Student: The target is a metallopeptidase family protein from a Chloroflexota bacterium. Where does our 86-residue minibinder sit on it?

Target sequence: MAPRASLKAFELLVAEALDDLPAYVHERLENVAIVVEQRARPERLERMGYDASQDLLGLYEGINKLDRTSGYHLATPDRITLFWRPIIEEVGSGNREAIRREIRKTVIHEVAHHFGIDDAELERLGG

Starting binder: MLFNLNGGLGIPLLTMVQTLFVVLRGILEDIYEYLKKYSGIPDEELKKIYEEAMKKLEKEKEKQVKEVKKKMKESVTEEDWKELLN

Structure prediction before any mutation:
């Protein structure tokens, strides 16, 4: 089956969600690439130490941003992949706003997990 | 060719713009540190020039990001929304 036209709409919601991120998240995304994929493949999950049956909504990959050893400003950025099929399934019967909020939540939680921001702080910051 | 593969180019293009401006900011910071060390320019004057340059760079990034988002919004149809929400 060919990719559906819904990807353009999803990407627009991603762009809008990224605009609505709090400052502490924006700061940590300055050199992080955002990628949209349909769903995580089982073999990729296994190589990364996940259960092959997991249905990830997002995934942060790359070098820890707390280690700033790069001497060249063209270093390969870290990456957050957003899996659009699981995100829509998590929302269920929703609208554009519900999907946008789930994208925002997913990005915040991936950043928080990677940089060690705990659940209490996330709740205080609206995460 | 902008590689408009049913929305496959919107987010990659935004990421490319972001990455480009991260590189440009790093270069400007390197220039600032060099000038601070070797130029003889008073620290306060040099910092003011640096901060003004950084503001201009951020403003240009915001402009480019805005243009990409405008094109993304213009490319999304009601059929696209219907398919996403079904």
């Amino acid at each position: 089956m060919a990719p559906r036209a819904s990807l353009k709409a999803f990407e627009l919601l991603v762009a809008e969600a990224l605009d609505d991120l709090p400052a502490y998240v924006h700061e940590r995304l300055e050199n992080v690439a955002i990628v949209v994929e349909q769903r995580a493949r089982p073999e990729r999950l296994e190589r990364m130490g996940y259960d092959a049956s997991q249905d990830l909504l997002g995934l942060y990959e790359g070098i820890n941003k707390l280690d700033r050893t790069s001497g060249y400003h063209l270093a390969t950025p870290d990456r957050i992949t957003l899996f659009w099929r699981p995100i829509i399934e998590e929302v269920g019967s929703g609208n554009r706003e519900a999907i946008r909020r789930e994208i925002r939540k997913t990005v915040i939680h991936e950043v928080a997990h990677h940089f060690g921001i705990d659940d209490a702080e996330l709740e205080r910051l609206g995460g | 060719m902008l590689f408009n593969l049913n929305g496959g180019l919107g987010i990659p293009l935004l990421t490319m713009v972001q990455t480009l401006f991260v590189v440009l900011r790093g270069i400007l910071e390197d220039i600032y540190e060099y000038l601070k060390k070797y130029s003889g320019i008073p620290d306060e004057e040099l910092k003011k020039i640096y901060e003004e340059a950084m503001k201009k760079l951020e403003k240009e990034k915001e402009k480019q990001v805005k243009e990409v988002k405008k094109k993304m919004k213009e490319s999304v149809t009601e059929e696209d929304w219907k398919e996403l929400l079904n």

Tutor: It covers the target's helical face from Ala5 to Asp19, the strand around Ile34, and a patch including Ile88, Arg96 and Ile99. All structures and binding outcomes here are computed predictions, with no assay behind them.

Student: What does the binder mutation p.Asn6Gly do?

Tutor: It is predicted to be neutral. The binder's Asn6, in a loop, only grazes target Lys8, and glycine makes no lasting contact, so there seems little to lose.

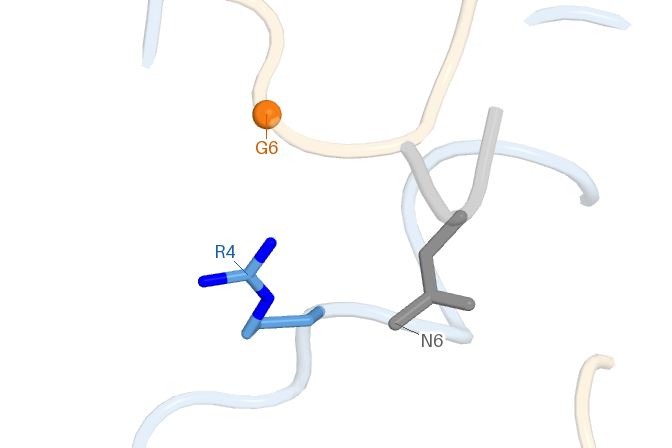
Close-up of p.Asn6Gly near target Arg4, with the old side chain gray, the new one orange and target residues blue, as in all close-ups. Only one of the repeated predictions is pictured each time, with dashes for its possible hydrogen bonds; the text counts only contacts that most of the models share.

Student: And p.Leu84His, in the third helix?

Tutor: Predicted affinity is lower. Leucine nestles against target Ser6, Ala9, Phe10, Ile88 and Ile99. Histidine keeps Ala9 and Phe10, meets Ala5 and forms a backbone hydrogen bond with Arg4, but leaves Ser6 and both isoleucines. A polar ring probably suits this greasy patch poorly.

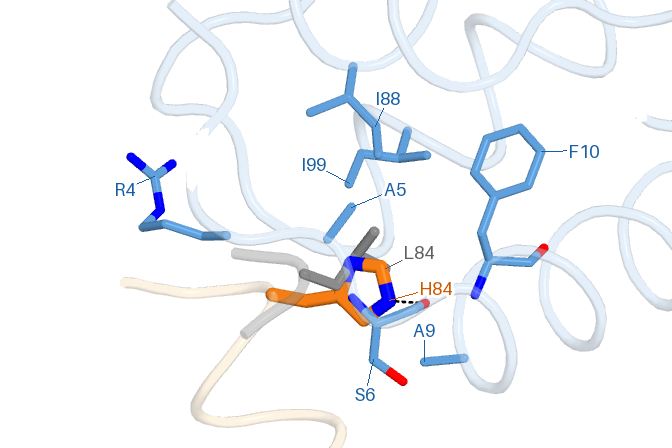
Position 84 in p.Leu84His, with target Arg4, Ala9, Phe10, Ile88 and Ile99.

Student: How about p.Val23Ser, in the first helix?

Tutor: The modelled interface is about as good as before. Valine rests on target Leu74, whereas serine just brushes Leu74 and Ala75, suggesting that this hydrophobic contact contributes little.

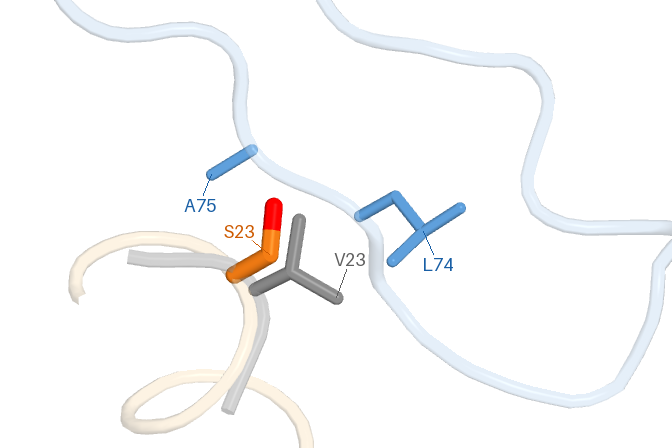
The p.Val23Ser mutation beside target Leu74 and Ala75.

Student: What happens with p.Trp81Leu?

Tutor: The modelled interface deteriorates. Tryptophan, in the third helix, spans target Ala9, Leu12, Leu13 and Arg96. Leucine reaches all but Leu12, and binder Leu85 also loses its packing against Arg96. The broad ring likely fills space that leucine cannot.

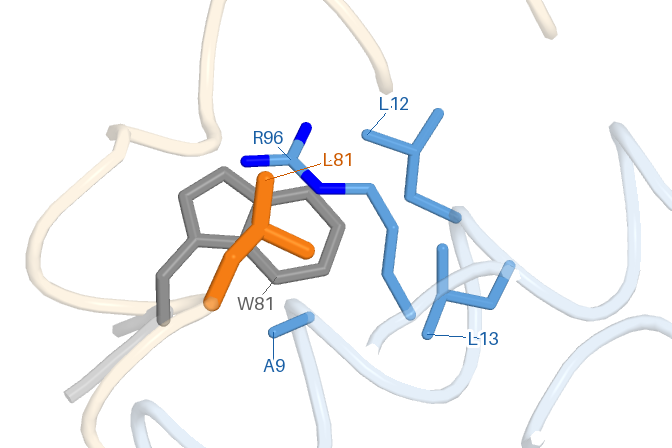
The p.Trp81Leu mutation among target Ala9, Leu12, Leu13 and Arg96.

Student: And p.Lys69Gln, in the second helix?

Tutor: Predicted affinity is essentially unchanged. Lysine lies against target Ala15 and forms a salt bridge with Asp19. Glutamine gives up Ala15 but hydrogen-bonds to Asp19, so an uncharged donor can apparently stand in.

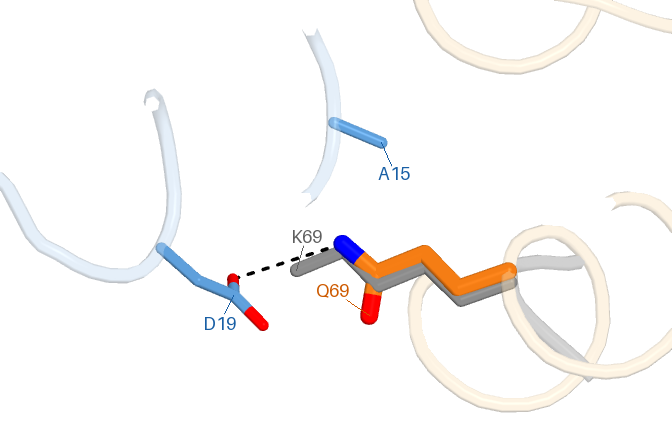
Position 69 in p.Lys69Gln, with target Ala15 and Asp19.

Student: What of p.Ile11Phe + p.Gln18Tyr + p.Leu84Gln?

Tutor: This variant is predicted to be strongly deleterious, and it has no reliable docked structure. In the incumbent, our best design so far, Ile11 fits against target Glu11, Val14, Ala15 and Ile34, Gln18 skims Val32, and Leu84 occupies its hydrophobic patch. Crowding at 11 or polarity at 84 might be responsible, but the effects cannot be separated.

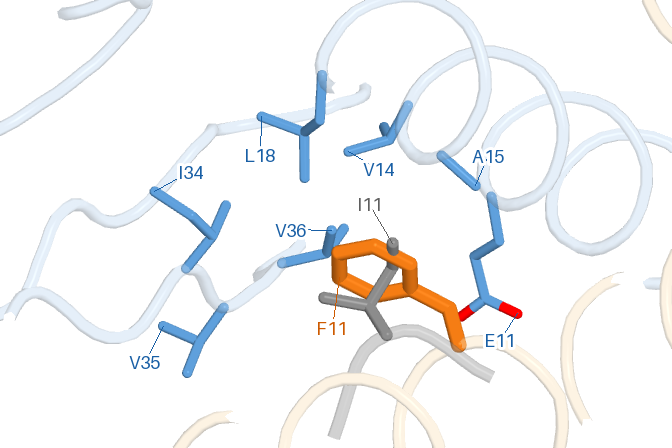
The p.Ile11Phe mutation with target Glu11, Val14, Ala15 and Ile34.

Student: And p.Gly7Pro + p.Lys56Glu + p.Val65Met?

Tutor: Predicted affinity is higher, and this variant becomes the incumbent. Proline packs against target Lys8, which glycine hardly reached, and binder Gly8 gains a backbone hydrogen bond to target Glu11. Positions 56 and 65, in the second helix, have no persistent target contact before or after. Proline may stiffen the loop, though no single mutation can be credited.

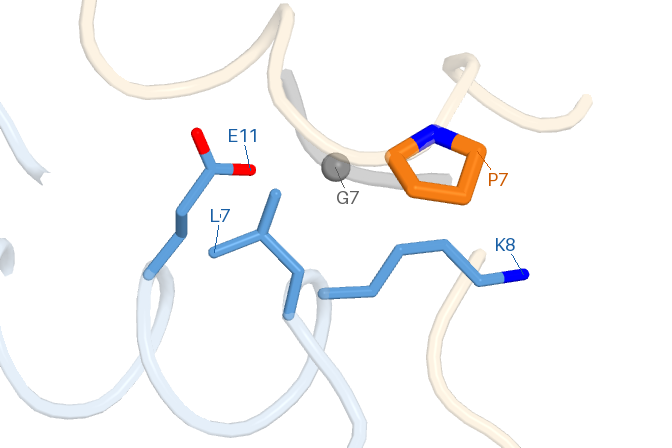
The p.Gly7Pro mutation beside target Leu7, Lys8 and Glu11.

Student: With those carried forward, what does p.Val22Glu do?

Tutor: It is predicted to be neutral. Valine, in the first helix, leans on target Asn31; glutamate instead meets the like-charged Glu30. The binder's loop also loses contacts with target Lys8 and Glu11. The contacts do not explain why this is tolerated.

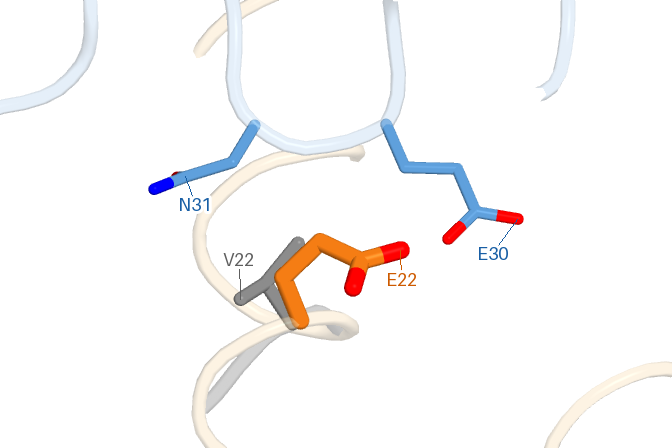
Position 22 in p.Val22Glu, with target Glu30 and Asn31.

Student: How does p.Val76Phe + p.Glu83Lys + p.Leu85Val fare?

Tutor: Predicted affinity is far lower, and the binder's placement becomes uncertain. In the incumbent, the loop residue Val76 sits against target Lys8, Ala9 and Leu12, Glu83 grazes Arg4, Ala5 and Ser6, and Leu85 touches Asn95. Phenylalanine could be too bulky, or lysine repelled by Arg4, but neither is tested alone.

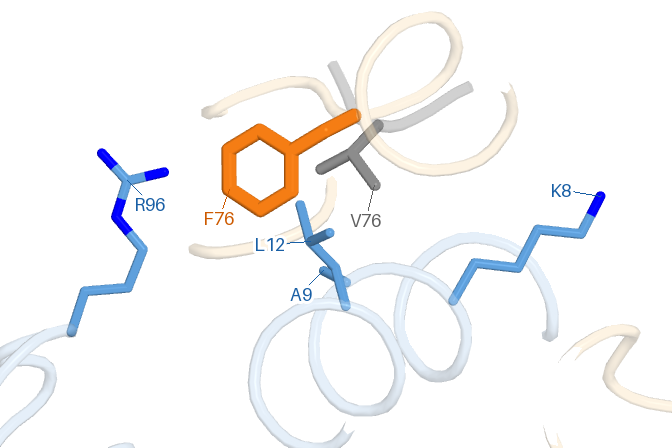
The p.Val76Phe mutation with target Lys8, Ala9, Leu12 and Arg96.

Student: What about p.Thr15Asn, in the first helix?

Tutor: The modelled interface improves, giving a new incumbent. Both residues pack against target Ala33 and hydrogen-bond to the backbone of Ile34, so local contacts do not explain the gain. Elsewhere, binder Arg25 forms a salt bridge with target Glu30, while binder Ile11 loses some contacts, perhaps reflecting a shift of the helix.

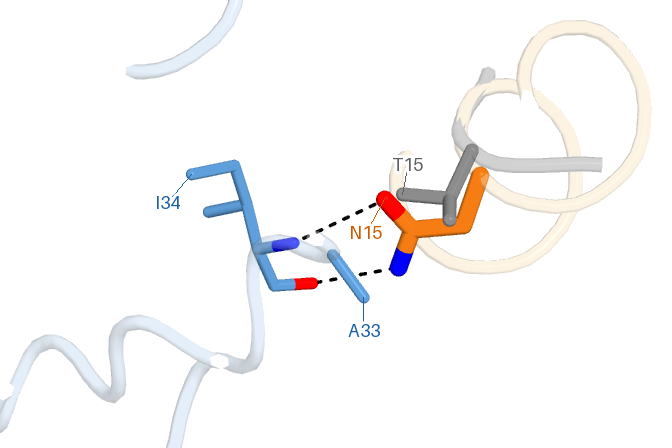
The p.Thr15Asn mutation against target Ala33 and Ile34.

Student: And p.Asn6Gly on this background?

Tutor: Again it is predicted to be neutral. Asparagine has no stable target contact here, and glycine merely skims target Lys8 and Glu11. This side chain looks dispensable.

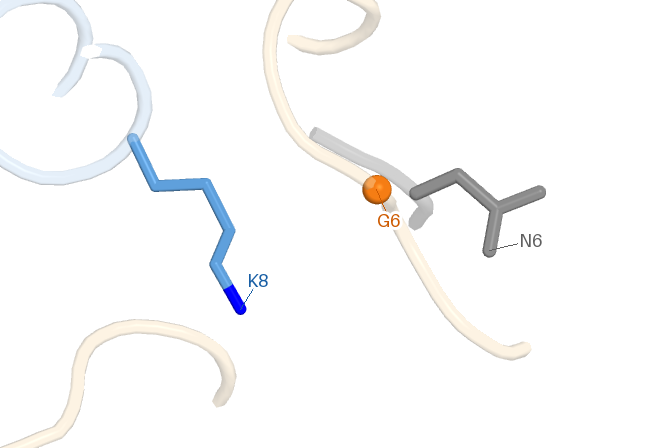
The p.Asn6Gly mutation near target Lys8.

Student: What follows from p.Pro7Gly + p.Asn15Thr + p.Leu85Lys?

Tutor: The combination is predicted to be deleterious. Glycine loses proline's packing against target Arg4 and Lys8 and its backbone hydrogen bond to Arg4. Threonine still holds Ala33 and Ile34, but binder Arg25 loses its salt bridge to Glu30. Lysine hardly reaches target Gly94 and Asn95, where leucine rested. Any of these changes could contribute.

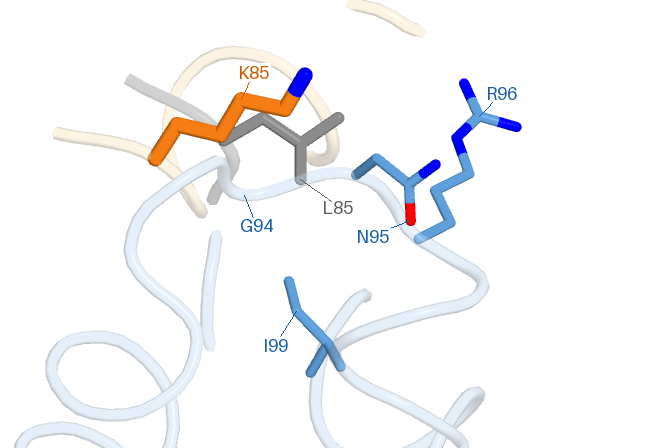
The p.Leu85Lys mutation with target Gly94, Asn95, Arg96 and Ile99.

Student: And p.Gln18Lys?

Tutor: Predicted affinity holds steady. Glutamine, in the first helix, hydrogen-bonds to the backbone of target Leu29, Glu30 and Val32. Lysine keeps the bonds to Leu29 and Val32, so either donor seems adequate.

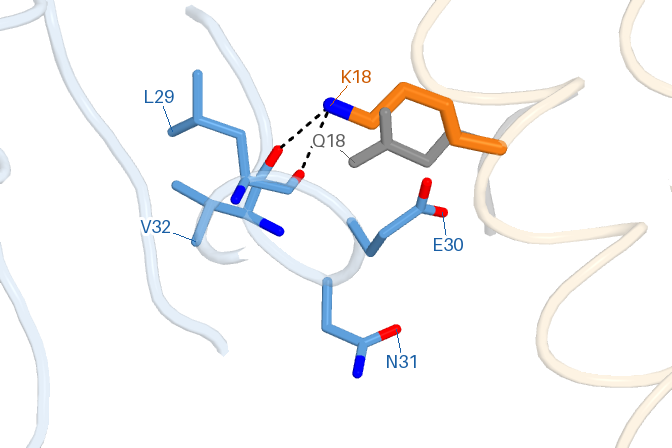
Position 18 in p.Gln18Lys, with target Leu29, Glu30, Asn31 and Val32.

Student: What does its neighbour p.Thr19Met do?

Tutor: The modelled interface neither improves nor deteriorates. Neither side chain consistently touches the target, so the extra hydrophobic length presumably goes unused.

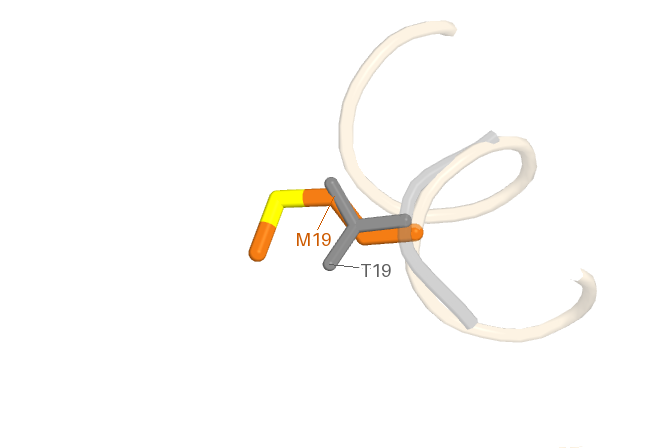
The p.Thr19Met mutation, with no target residue close enough to draw.

Student: How about p.Lys69Arg?

Tutor: It is predicted to be beneficial and takes over as the incumbent. Arginine keeps the salt bridge to target Asp19 and adds packing against Ala15, which lysine no longer makes on this background. Binder Ile11 and Leu14 also settle against Ala15, although Pro7 loses its packing. Arginine's longer reach and flat, charged tip may serve both target residues at once.

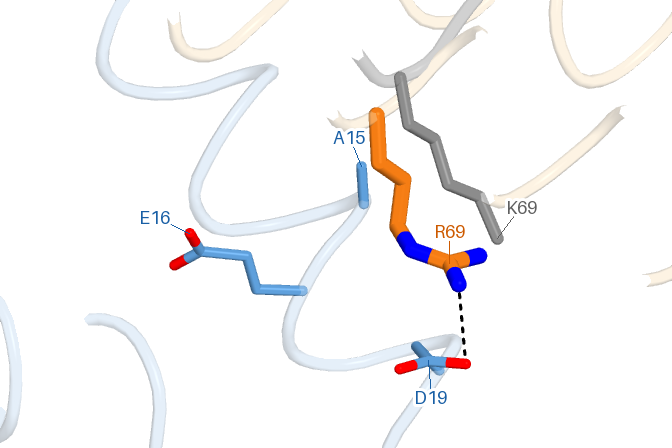
The p.Lys69Arg mutation beside target Ala15, Glu16 and Asp19.

Student: And p.Gly26Ser?

Tutor: Predicted affinity stays much the same. In the starting design this first-helix glycine hydrogen-bonds through its backbone to target His73, but now neither glycine nor serine keeps a target contact.

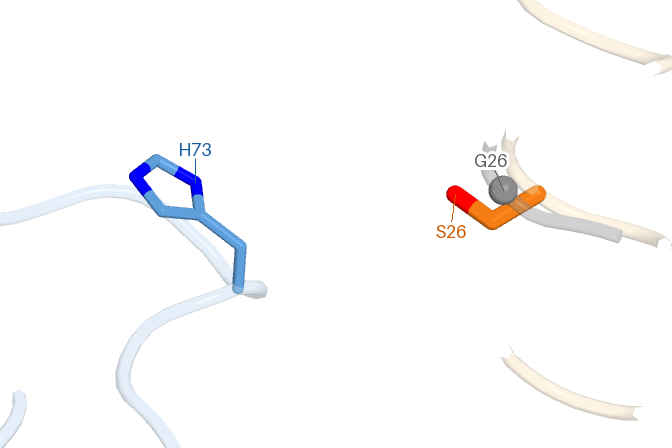
The p.Gly26Ser mutation with target His73.

Student: Which design is best overall?

Tutor: The one carrying p.Gly7Pro + p.Thr15Asn + p.Lys56Glu + p.Val65Met + p.Lys69Arg. Its predicted affinity is far higher than the starting binder's, and its interface is modelled with confidence.

Final binder: MLFNLNPGLGIPLLNMVQTLFVVLRGILEDIYEYLKKYSGIPDEELKKIYEEAMKELEKEKEKQMKEVRKKMKESVTEEDWKELLN

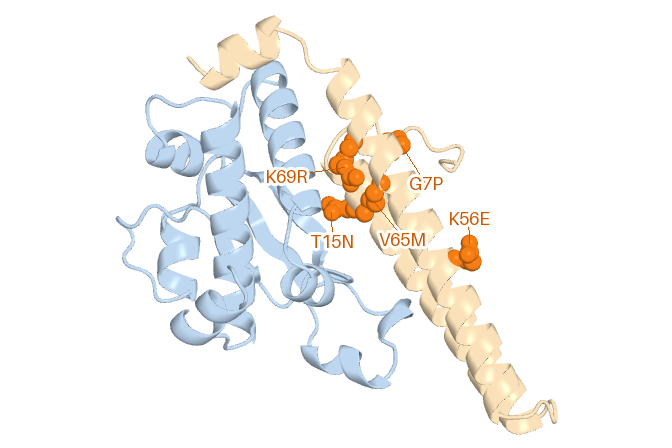
The whole final complex, target pale blue and binder pale orange, with side chains that differ from the start as orange spheres.

Student: So what does this target want from a binder?

Tutor: The predictions favor a large aromatic at binder position 81, over target Leu12 and Leu13, and an aliphatic residue at 84, against Phe10, Ile88 and Ile99. Binder Ile11, Met72 and Val76 extend this hydrophobic cover, though none is varied alone.

Among polar contacts, they favor asparagine at 15 and a hydrogen-bond donor at 18 for the target's exposed backbone, and arginine at 69 for Asp19. Binder Arg25 and Glu78 pair with target Glu30 and Arg96. Proline at 7 is supported only in combination, while positions 6, 19, 22, 23 and 26 tolerate the substitutions tried.

The predictions argue against shrinking Trp81 or making position 84 polar, and suggest caution with bulky rings at 11 and 76.